# Fitting an antibody to a DUF3088 domain-containing protein

This site on a DUF3088 domain-containing protein from Pseudodesulfovibrio poses a mixed chemical problem. Greasy side chains sit among charges of both signs, so an antibody must cover nonpolar surface without stranding polar groups away from water.

Target: MKDILFLLRGDFTKDTIGPFYCPDCIALEGILSYFPELREKINVVYVDYDQPRKALVDVLGEENQSCPALVLANPAQAGGLGITVKKSQFRSFLDDQKDILHYLHQIHGTSRAAS

Starting antibody Fv: VH: DVQLQESGPSLVKPSQTLSLTCSVTGDAGSIVLLSWIRKFPGNRLEYMGYVFLEVITDYNPSLKSRISITRDTSKNQYYLDLNSVTTEDTATYYCANINLGYWGQGTLVTVSA VL: DIVLTQSPATLSVTPGNSVSLSCRASQSIETDLHWYQQKSHESPRLLIKYASKLESGIPSRFSGSGSGTDFTLSINSVETEDFGMYFCQQTRRPMFTFGGGTKLEIK

Predicted structure:
Amino acid sequence: MKDILFLLRGDFTKDTIGPFYCPDCIALEGILSYFPELREKINVVYVDYDQPRKALVDVLGEENQSCPALVLANPAQAGGLGITVKKSQFRSFLDDQKDILHYLHQIHGTSRAAS
Amino acid sequence: DVQLQESGPSLVKPSQTLSLTCSVTGDAGSIVLLSWIRKFPGNRLEYMGYVFLEVITDYNPSLKSRISITRDTSKNQYYLDLNSVTTEDTATYYCANINLGYWGQGTLVTVSA
Amino acid sequence: DIVLTQSPATLSVTPGNSVSLSCRASQSIETDLHWYQQKSHESPRLLIKYASKLESGIPSRFSGSGSGTDFTLSINSVETEDFGMYFCQQTRRPMFTFGGGTKLEIK
Repeated sequence: MKDILFLLRGDFTKDTIGPFYCPDCIALEGILSYFPELREKINVVYVDYDQPRKALVDVLGEENQSCPALVLANPAQAGGLGITVKKSQFRSFLDDQKDILHYLHQIHGTSRAAS
Repeated sequence: DVQLQESGPSLVKPSQTLSLTCSVTGDAGSIVLLSWIRKFPGNRLEYMGYVFLEVITDYNPSLKSRISITRDTSKNQYYLDLNSVTTEDTATYYCANINLGYWGQGTLVTVSA
Repeated sequence: DIVLTQSPATLSVTPGNSVSLSCRASQSIETDLHWYQQKSHESPRLLIKYASKLESGIPSRFSGSGSGTDFTLSINSVETEDFGMYFCQQTRRPMFTFGGGTKLEIK
């Protein structure tokens, strides 16, 4: 069982205006670029901007469609990391970009952001 | 709303492949996560595995070498293939999206010579 | 694998009385424990998720409690439609596992 990282697909439009990218997702894309082996350790799923975001709804429910989101295969690994774990639809997940980056650092050995 | 319906043979011979179909109707395009669960004659339930977005699968380790779960998006159908069956695979088979609470009615498959 | 042990295997009760069903996990699953009812010739129906959260449309006579390894489903004033099988399920770790079930039957 692998974690599932949901990211918004590259460029998208909002009310026919664009293109835009998701600023919270871009940090995760940067980490995936620097640590490409991470793609073998977790499942990365891209979703389109418009709701309903079917992949997120099926896993986390209609109320939890924000990106980035990291669905945890083993929620015990998030214990003691000082991050907020949420629960929905029989899954545990992180929906804060900084919490996700911290988790990836602690569990998969990616680098920390410089302050 | 979504409805799930299992279909396939009710009798399979040992050593053959058990193949079942789960048909999704109603708001069928809204389901991209599908699980298979089976209930043995002694009322024991076993989570067999799931397919998510046609490419992400996870299977019960006890079945890993024998099981395949797939999706045909053009037909809104999901498939279970269980290879090399024995009489121990006799069970009622359910397809489900347990996260959203959708279950099929179940189909009894008997494995017998 | 996380093993869920349900007890008793069969519970006989007179309608109107209250009952408690037990589910014990082989290791801590925090509150990632869910309760299902299954009547004859039906698919399972979710009653309680996350140990204590009652599903929409489920009568308030059903309640759940517990955390860690010990969990209880309580039915206050059992009604005739409540007879059937009850299963616990854990979703803390893959593969999700079910308990062996408790049959609730009329005394």

All structures and binding outcomes here are computed, not measured. Each round is compared with the baseline, the best design so far, and numbering is sequential along each chain.

## Round 1: heavy-chain V32A/F52L

Val32 in CDR-H1 touches target Ala55 and Asp58, while Phe52 in CDR-H2 covers target Ile4, Phe6, Ala55 and Val59. Is it true that shrinking both makes a poorer binder?

Prediction: No, binding is comparable, and the baseline stays. Leu52 loses target Ile4, but heavy-chain Ile56 picks it up, perhaps compensating.

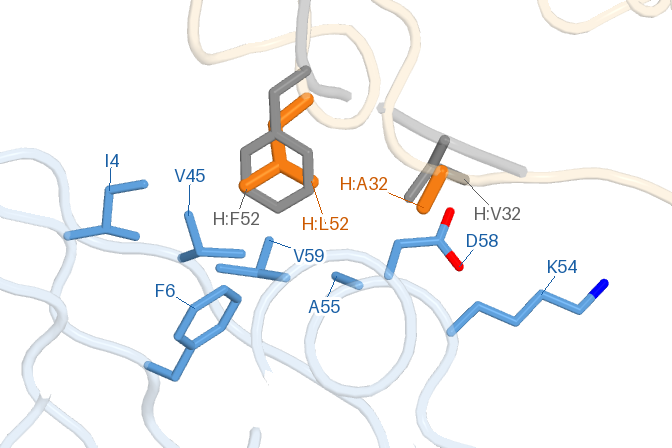
Heavy-chain V32A/F52L, with old side chains gray, new ones orange, and target residues including Phe6, Ala55 and Val59 blue. Dashes in these pictures mark polar contacts in a single prediction; only those that persist from model to model count as bonds in the text.

## Round 2: heavy-chain F52W / light-chain F96H

Phe52 occupies that hydrophobic patch, and Phe96 in CDR-L3 rests against target Arg91. Does this variant bind less or more avidly?

Prediction: Far less avidly. No reliable pose emerges, so contacts cannot explain the loss or assign it to either substitution.

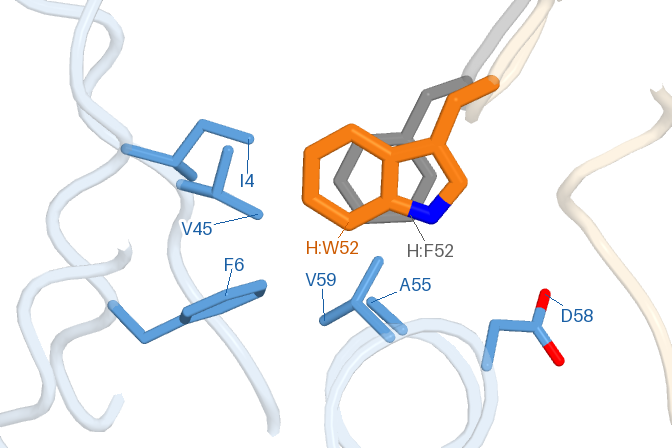
Heavy-chain F52W with target Ile4, Phe6, Ala55 and Val59.

## Round 3: heavy-chain I56T / light-chain Y50D

Ile56 in CDR-H2 touches target Asn43. Tyr50 in CDR-L2 lies against target Lys87 and hydrogen-bonds to the target backbone at Ser88 and Phe90. What happens to binding?

Prediction: It falls sharply. Thr56 keeps its contact, but Asp50 loses the hydrogen bonds and only grazes the lysine, making tyrosine's removal the likelier cause.

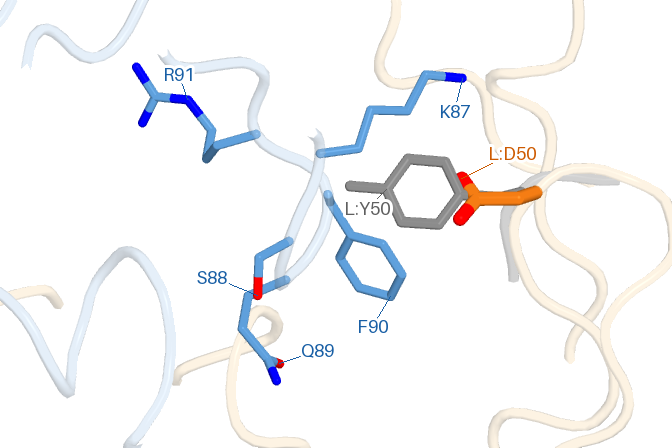
Light-chain Y50D with target Lys87, Ser88 and Phe90.

## Round 4: heavy-chain L33M

Leu33 in CDR-H1 touches target Asp58 and Val59, and its backbone hydrogen-bonds to that aspartate. Does methionine weaken binding?

Prediction: No, binding looks unaffected. Met33 loses the packing but keeps the backbone bond, which may matter more.

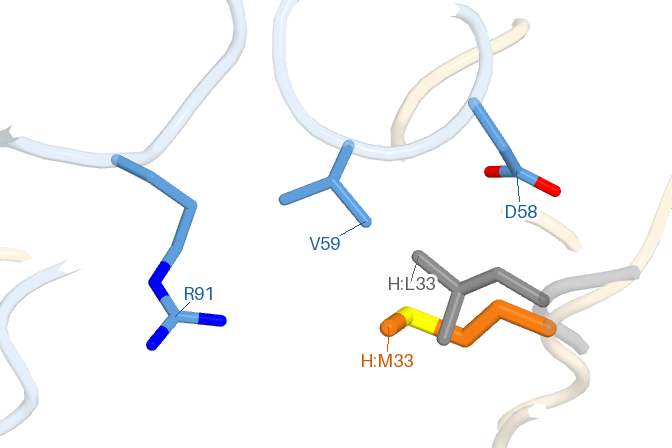
Heavy-chain L33M with target Asp58, Val59 and Arg91.

## Round 5: heavy-chain N99Y / light-chain P94W

Asn99 in CDR-H3 hydrogen-bonds to the target backbone at Asp58, Val59 and Gln89. Pro94 in CDR-L3 touches target Met1. If built, would this variant beat the baseline?

Prediction: Probably not; they would be even. Tyr99 spreads across target Asp58, Val59, Gln89, Phe90 and Arg91, perhaps offsetting lost hydrogen bonds with packing. Trp94 still meets the methionine.

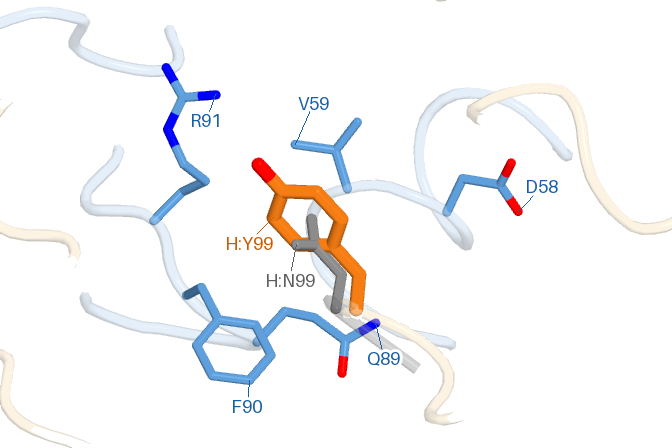
Heavy-chain N99Y with target Asp58, Gln89 and Phe90.

## Round 6: light-chain R92Y/P94A

In CDR-L3, Arg92 touches target Pro75 and lies near target Lys87, while Pro94 meets target Met1. Would a colleague be justified in expecting poorer binding?

Prediction: No, it binds more strongly and becomes the baseline. Tyr92 covers target Pro75 and Ala76, and Ala94 forms a backbone-to-backbone hydrogen bond with target Ala73. Relieving repulsion between positive charges may help, as may freeing the backbone from proline's ring, but neither change is isolated.

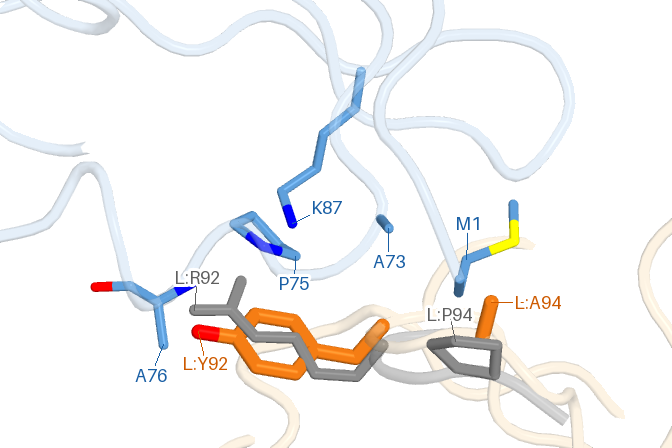
Light-chain R92Y/P94A with target Ala73, Pro75, Ala76 and Lys87.

## Round 7: heavy-chain G29N

Gly29 in CDR-H1 now only brushes target Lys54. Does asparagine make binding less or more avid?

Prediction: It is equally avid. Asn29 hardly reaches the lysine either, suggesting a peripheral position.

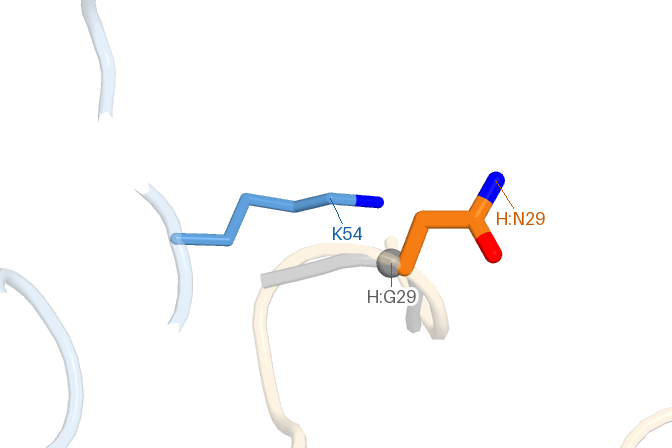
Heavy-chain G29N with target Lys54.

## Round 8: light-chain R93S

Arg93 in CDR-L3 rests against target Asn74. What does serine do to binding?

Prediction: Binding is essentially unaltered. Ser93 gives up that contact and merely skims target Ala73, so the long side chain seems dispensable.

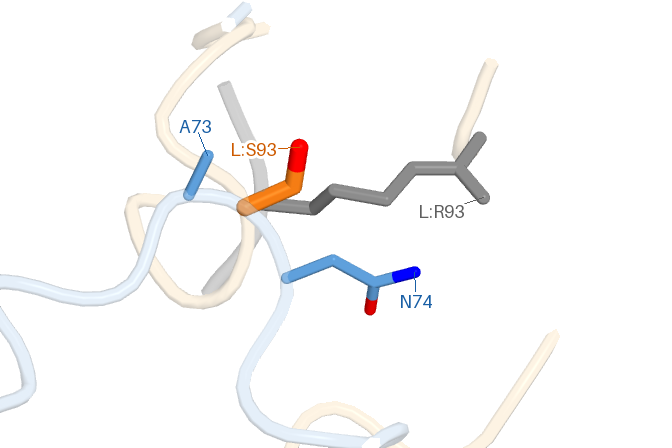
Light-chain R93S with target Ala73 and Asn74.

## Round 9: heavy-chain I98S

Ile98 in CDR-H3 leans on target Phe90. Does serine weaken binding?

Prediction: No, it strengthens binding and is carried forward. Ser98 hydrogen-bonds to the backbone of target Asp58, and to target Arg91 through both side chain and backbone. A small hydroxyl probably satisfies polar groups that isoleucine cannot.

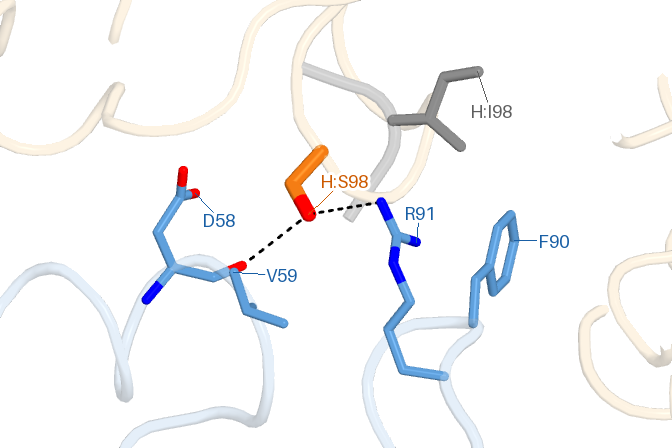
Heavy-chain I98S with target Asp58, Phe90 and Arg91.

## Round 10: heavy-chain L53I/N99L

Leu53 in CDR-H2 touches target Val45. Asn99 now contacts target Gln89 and Phe90, hydrogen-bonding to the glutamine. Would this pair, once built, outdo the baseline?

Prediction: Probably not; it would fall far short. Ile53 keeps its contact, but Leu99 retains only packing against the glutamine, and heavy-chain Ser98 loses its bonds to target Arg91. Since tyrosine is tolerated at 99 in round 5, a disturbed CDR-H3 network is more plausible than a strict need for asparagine. L53I may also contribute.

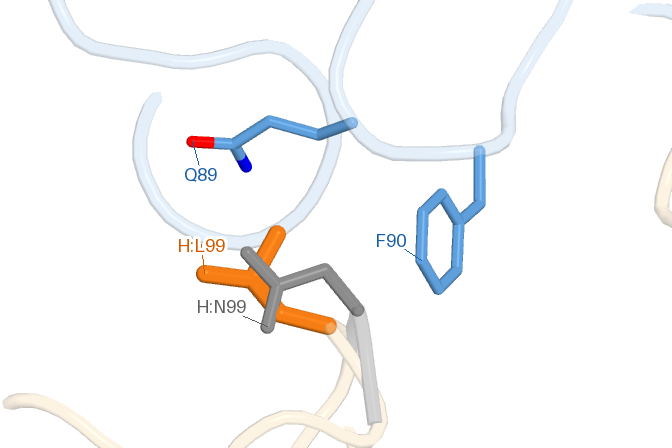
Heavy-chain N99L with target Gln89 and Phe90.

## Round 11: light-chain R93I

Arg93 still contacts target Asn74. Is it true that isoleucine makes a poorer binder?

Prediction: No, binding is comparable. Ile93 holds the same contact, which apparently needs no charge.

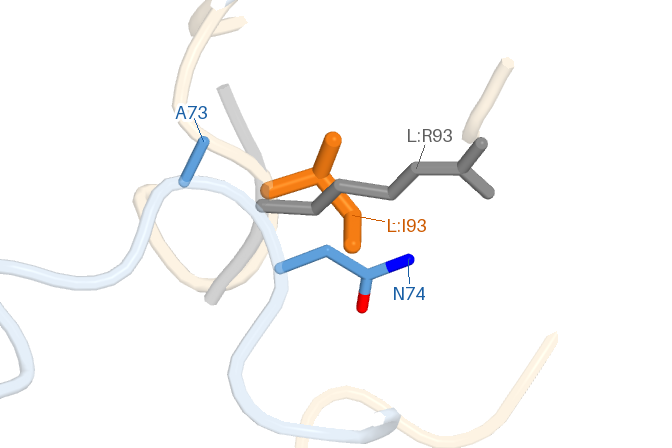
Light-chain R93I with target Ala73 and Asn74.

## Round 12: light-chain R93V

With valine replacing Arg93 against target Asn74, does the antibody bind less or more avidly?

Prediction: Equally avidly. Val93 also reaches the asparagine, consistent with a permissive position.

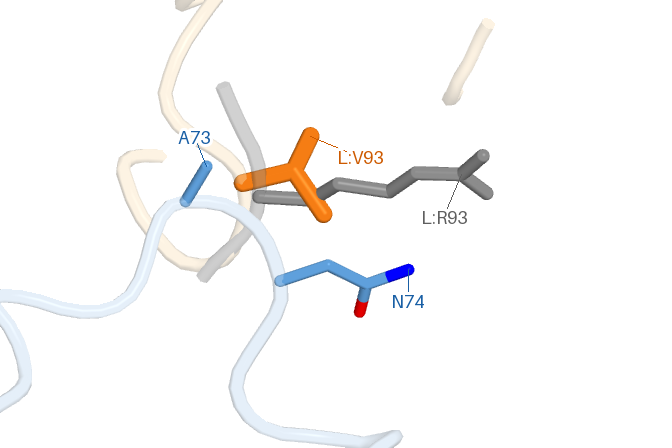
Light-chain R93V with target Ala73 and Asn74.

## Round 13: heavy-chain L33M / light-chain A94S

The backbones of Leu33 and Ala94 hydrogen-bond to target Asp58 and Ala73, respectively. What follows from changing both side chains?

Prediction: Binding stays about the same. Met33 adds contact with target Arg91, and both backbone bonds survive, which may explain the tolerance.

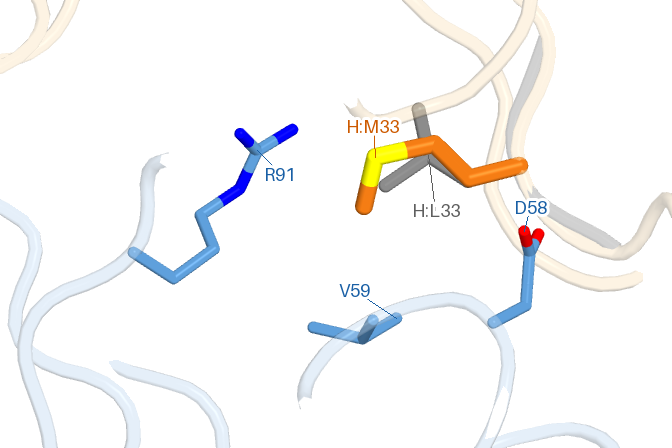
Heavy-chain L33M with target Asp58, Val59 and Arg91.

## Round 14: light-chain T91S

Thr91 in CDR-L3 sits against target Phe90. Does removing its methyl group weaken binding?

Prediction: No, it strengthens binding, and the variant becomes the baseline. Ser91 keeps the contact, and light-chain Gln89 now reaches the same ring. The smaller residue may let the phenylalanine settle more snugly.

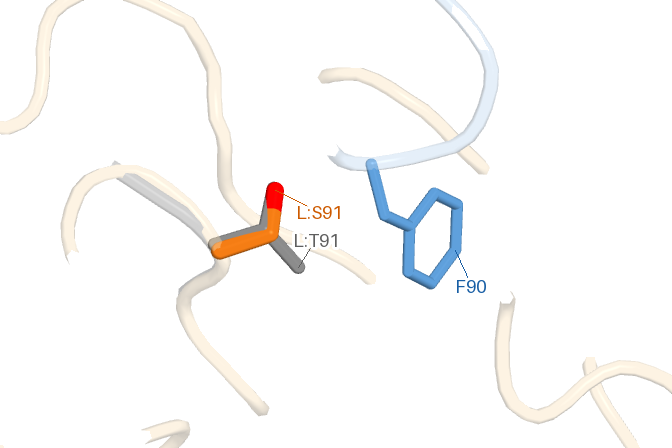
Light-chain T91S with target Phe90.

## Round 15: heavy-chain I56V/G101D

Ile56 touches target Asn43, whereas Gly101 in CDR-H3 has no consistent target partner. If made, would this variant beat the baseline?

Prediction: Probably not; they would be level. Val56 keeps the contact and Asp101 remains unengaged. Heavy-chain Asn99 loses its hydrogen bond to target Gln89, suggesting that bond alone is not essential.

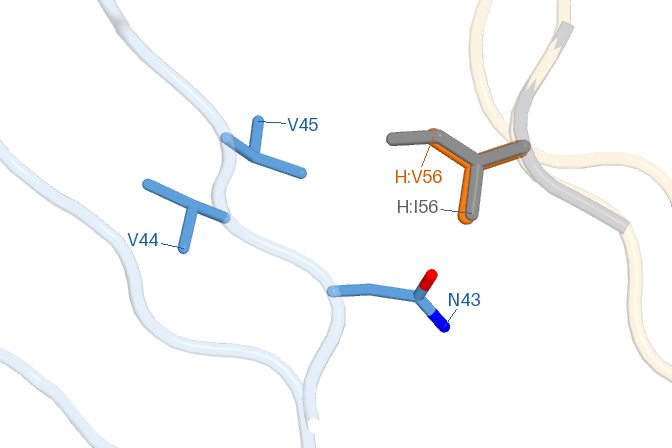
Heavy-chain I56V with target Asn43, Val44 and Val45.

## Round 16: heavy-chain S30P

Ser30 in CDR-H1 only grazes target Asp58. A colleague might suspect that proline impairs binding; does it?

Prediction: No, binding is comparable. Pro30 brushes target Lys54 instead, probably too lightly to matter.

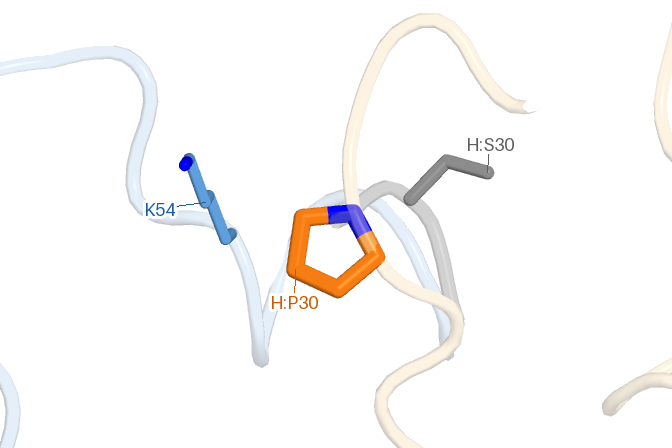
Heavy-chain S30P with target Lys54.

## Round 17: heavy-chain D58E / light-chain R93I

The antibody's own Asp58, in CDR-H2, touches target Met1 and hydrogen-bonds to the backbone of target Lys2. Arg93 meets target Asn74. What is the consequence for binding?

Prediction: Little changes, and the baseline stays. Those contacts persist, and Glu58 adds a hydrogen bond to target Asn43, perhaps merely replacing one to water.

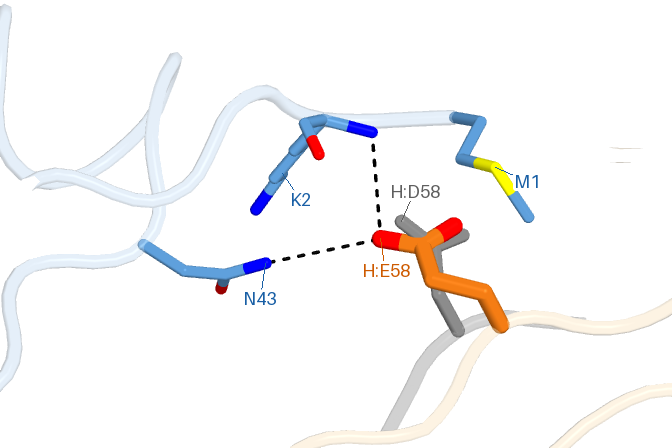
Heavy-chain D58E with target Met1, Lys2 and Asn43.

## The resulting design: heavy-chain I98S with light-chain T91S/R92Y/P94A

The best design is the round 14 baseline. It has a confidently modelled interface and is predicted to bind far better than the starting antibody.

Final sequence: VH: DVQLQESGPSLVKPSQTLSLTCSVTGDAGSIVLLSWIRKFPGNRLEYMGYVFLEVITDYNPSLKSRISITRDTSKNQYYLDLNSVTTEDTATYYCANSNLGYWGQGTLVTVSA VL: DIVLTQSPATLSVTPGNSVSLSCRASQSIETDLHWYQQKSHESPRLLIKYASKLESGIPSRFSGSGSGTDFTLSINSVETEDFGMYFCQQSYRAMFTFGGGTKLEIK

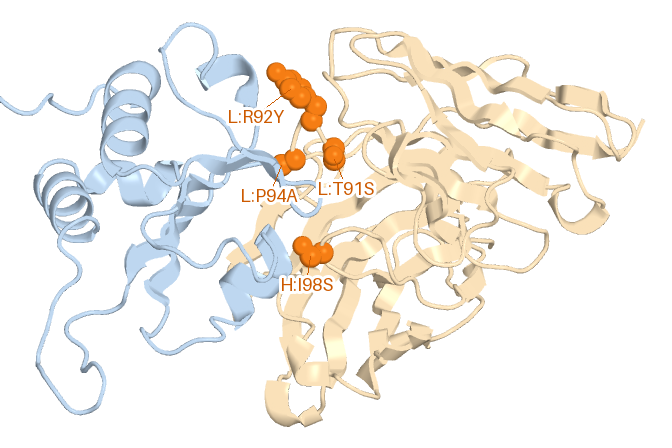
The final complex, with the target pale blue, the antibody pale orange and side chains that differ from the start as orange spheres.

## What this target wants

The predictions favor a close fit around target Phe90, supplied by light-chain His34, Leu46, Lys49, Tyr50 and Gln89, with a small serine at light-chain 91. On the heavy chain, they favor a hydrophobic residue at 52, phenylalanine or leucine, over target Phe6, Ala55 and Val59.

The target's charges need polar partners. Heavy-chain Ser98 bridges target Asp58 and Arg91, while the backbone at heavy-chain 32 and 33 also holds that aspartate. Light-chain Glu30 and Asp32 form salt bridges with target Lys87. Nearby, the predictions favor neutral tyrosine at light-chain 92 together with alanine or serine at 94.

Heavy-chain 29 and 30 and light-chain 93 tolerate the substitutions tried. The combinations to avoid are heavy-chain F52W with light-chain F96H, heavy-chain I56T with light-chain Y50D, and heavy-chain L53I/N99L. Each pair brings a large predicted loss, though no single substitution is isolated as the cause.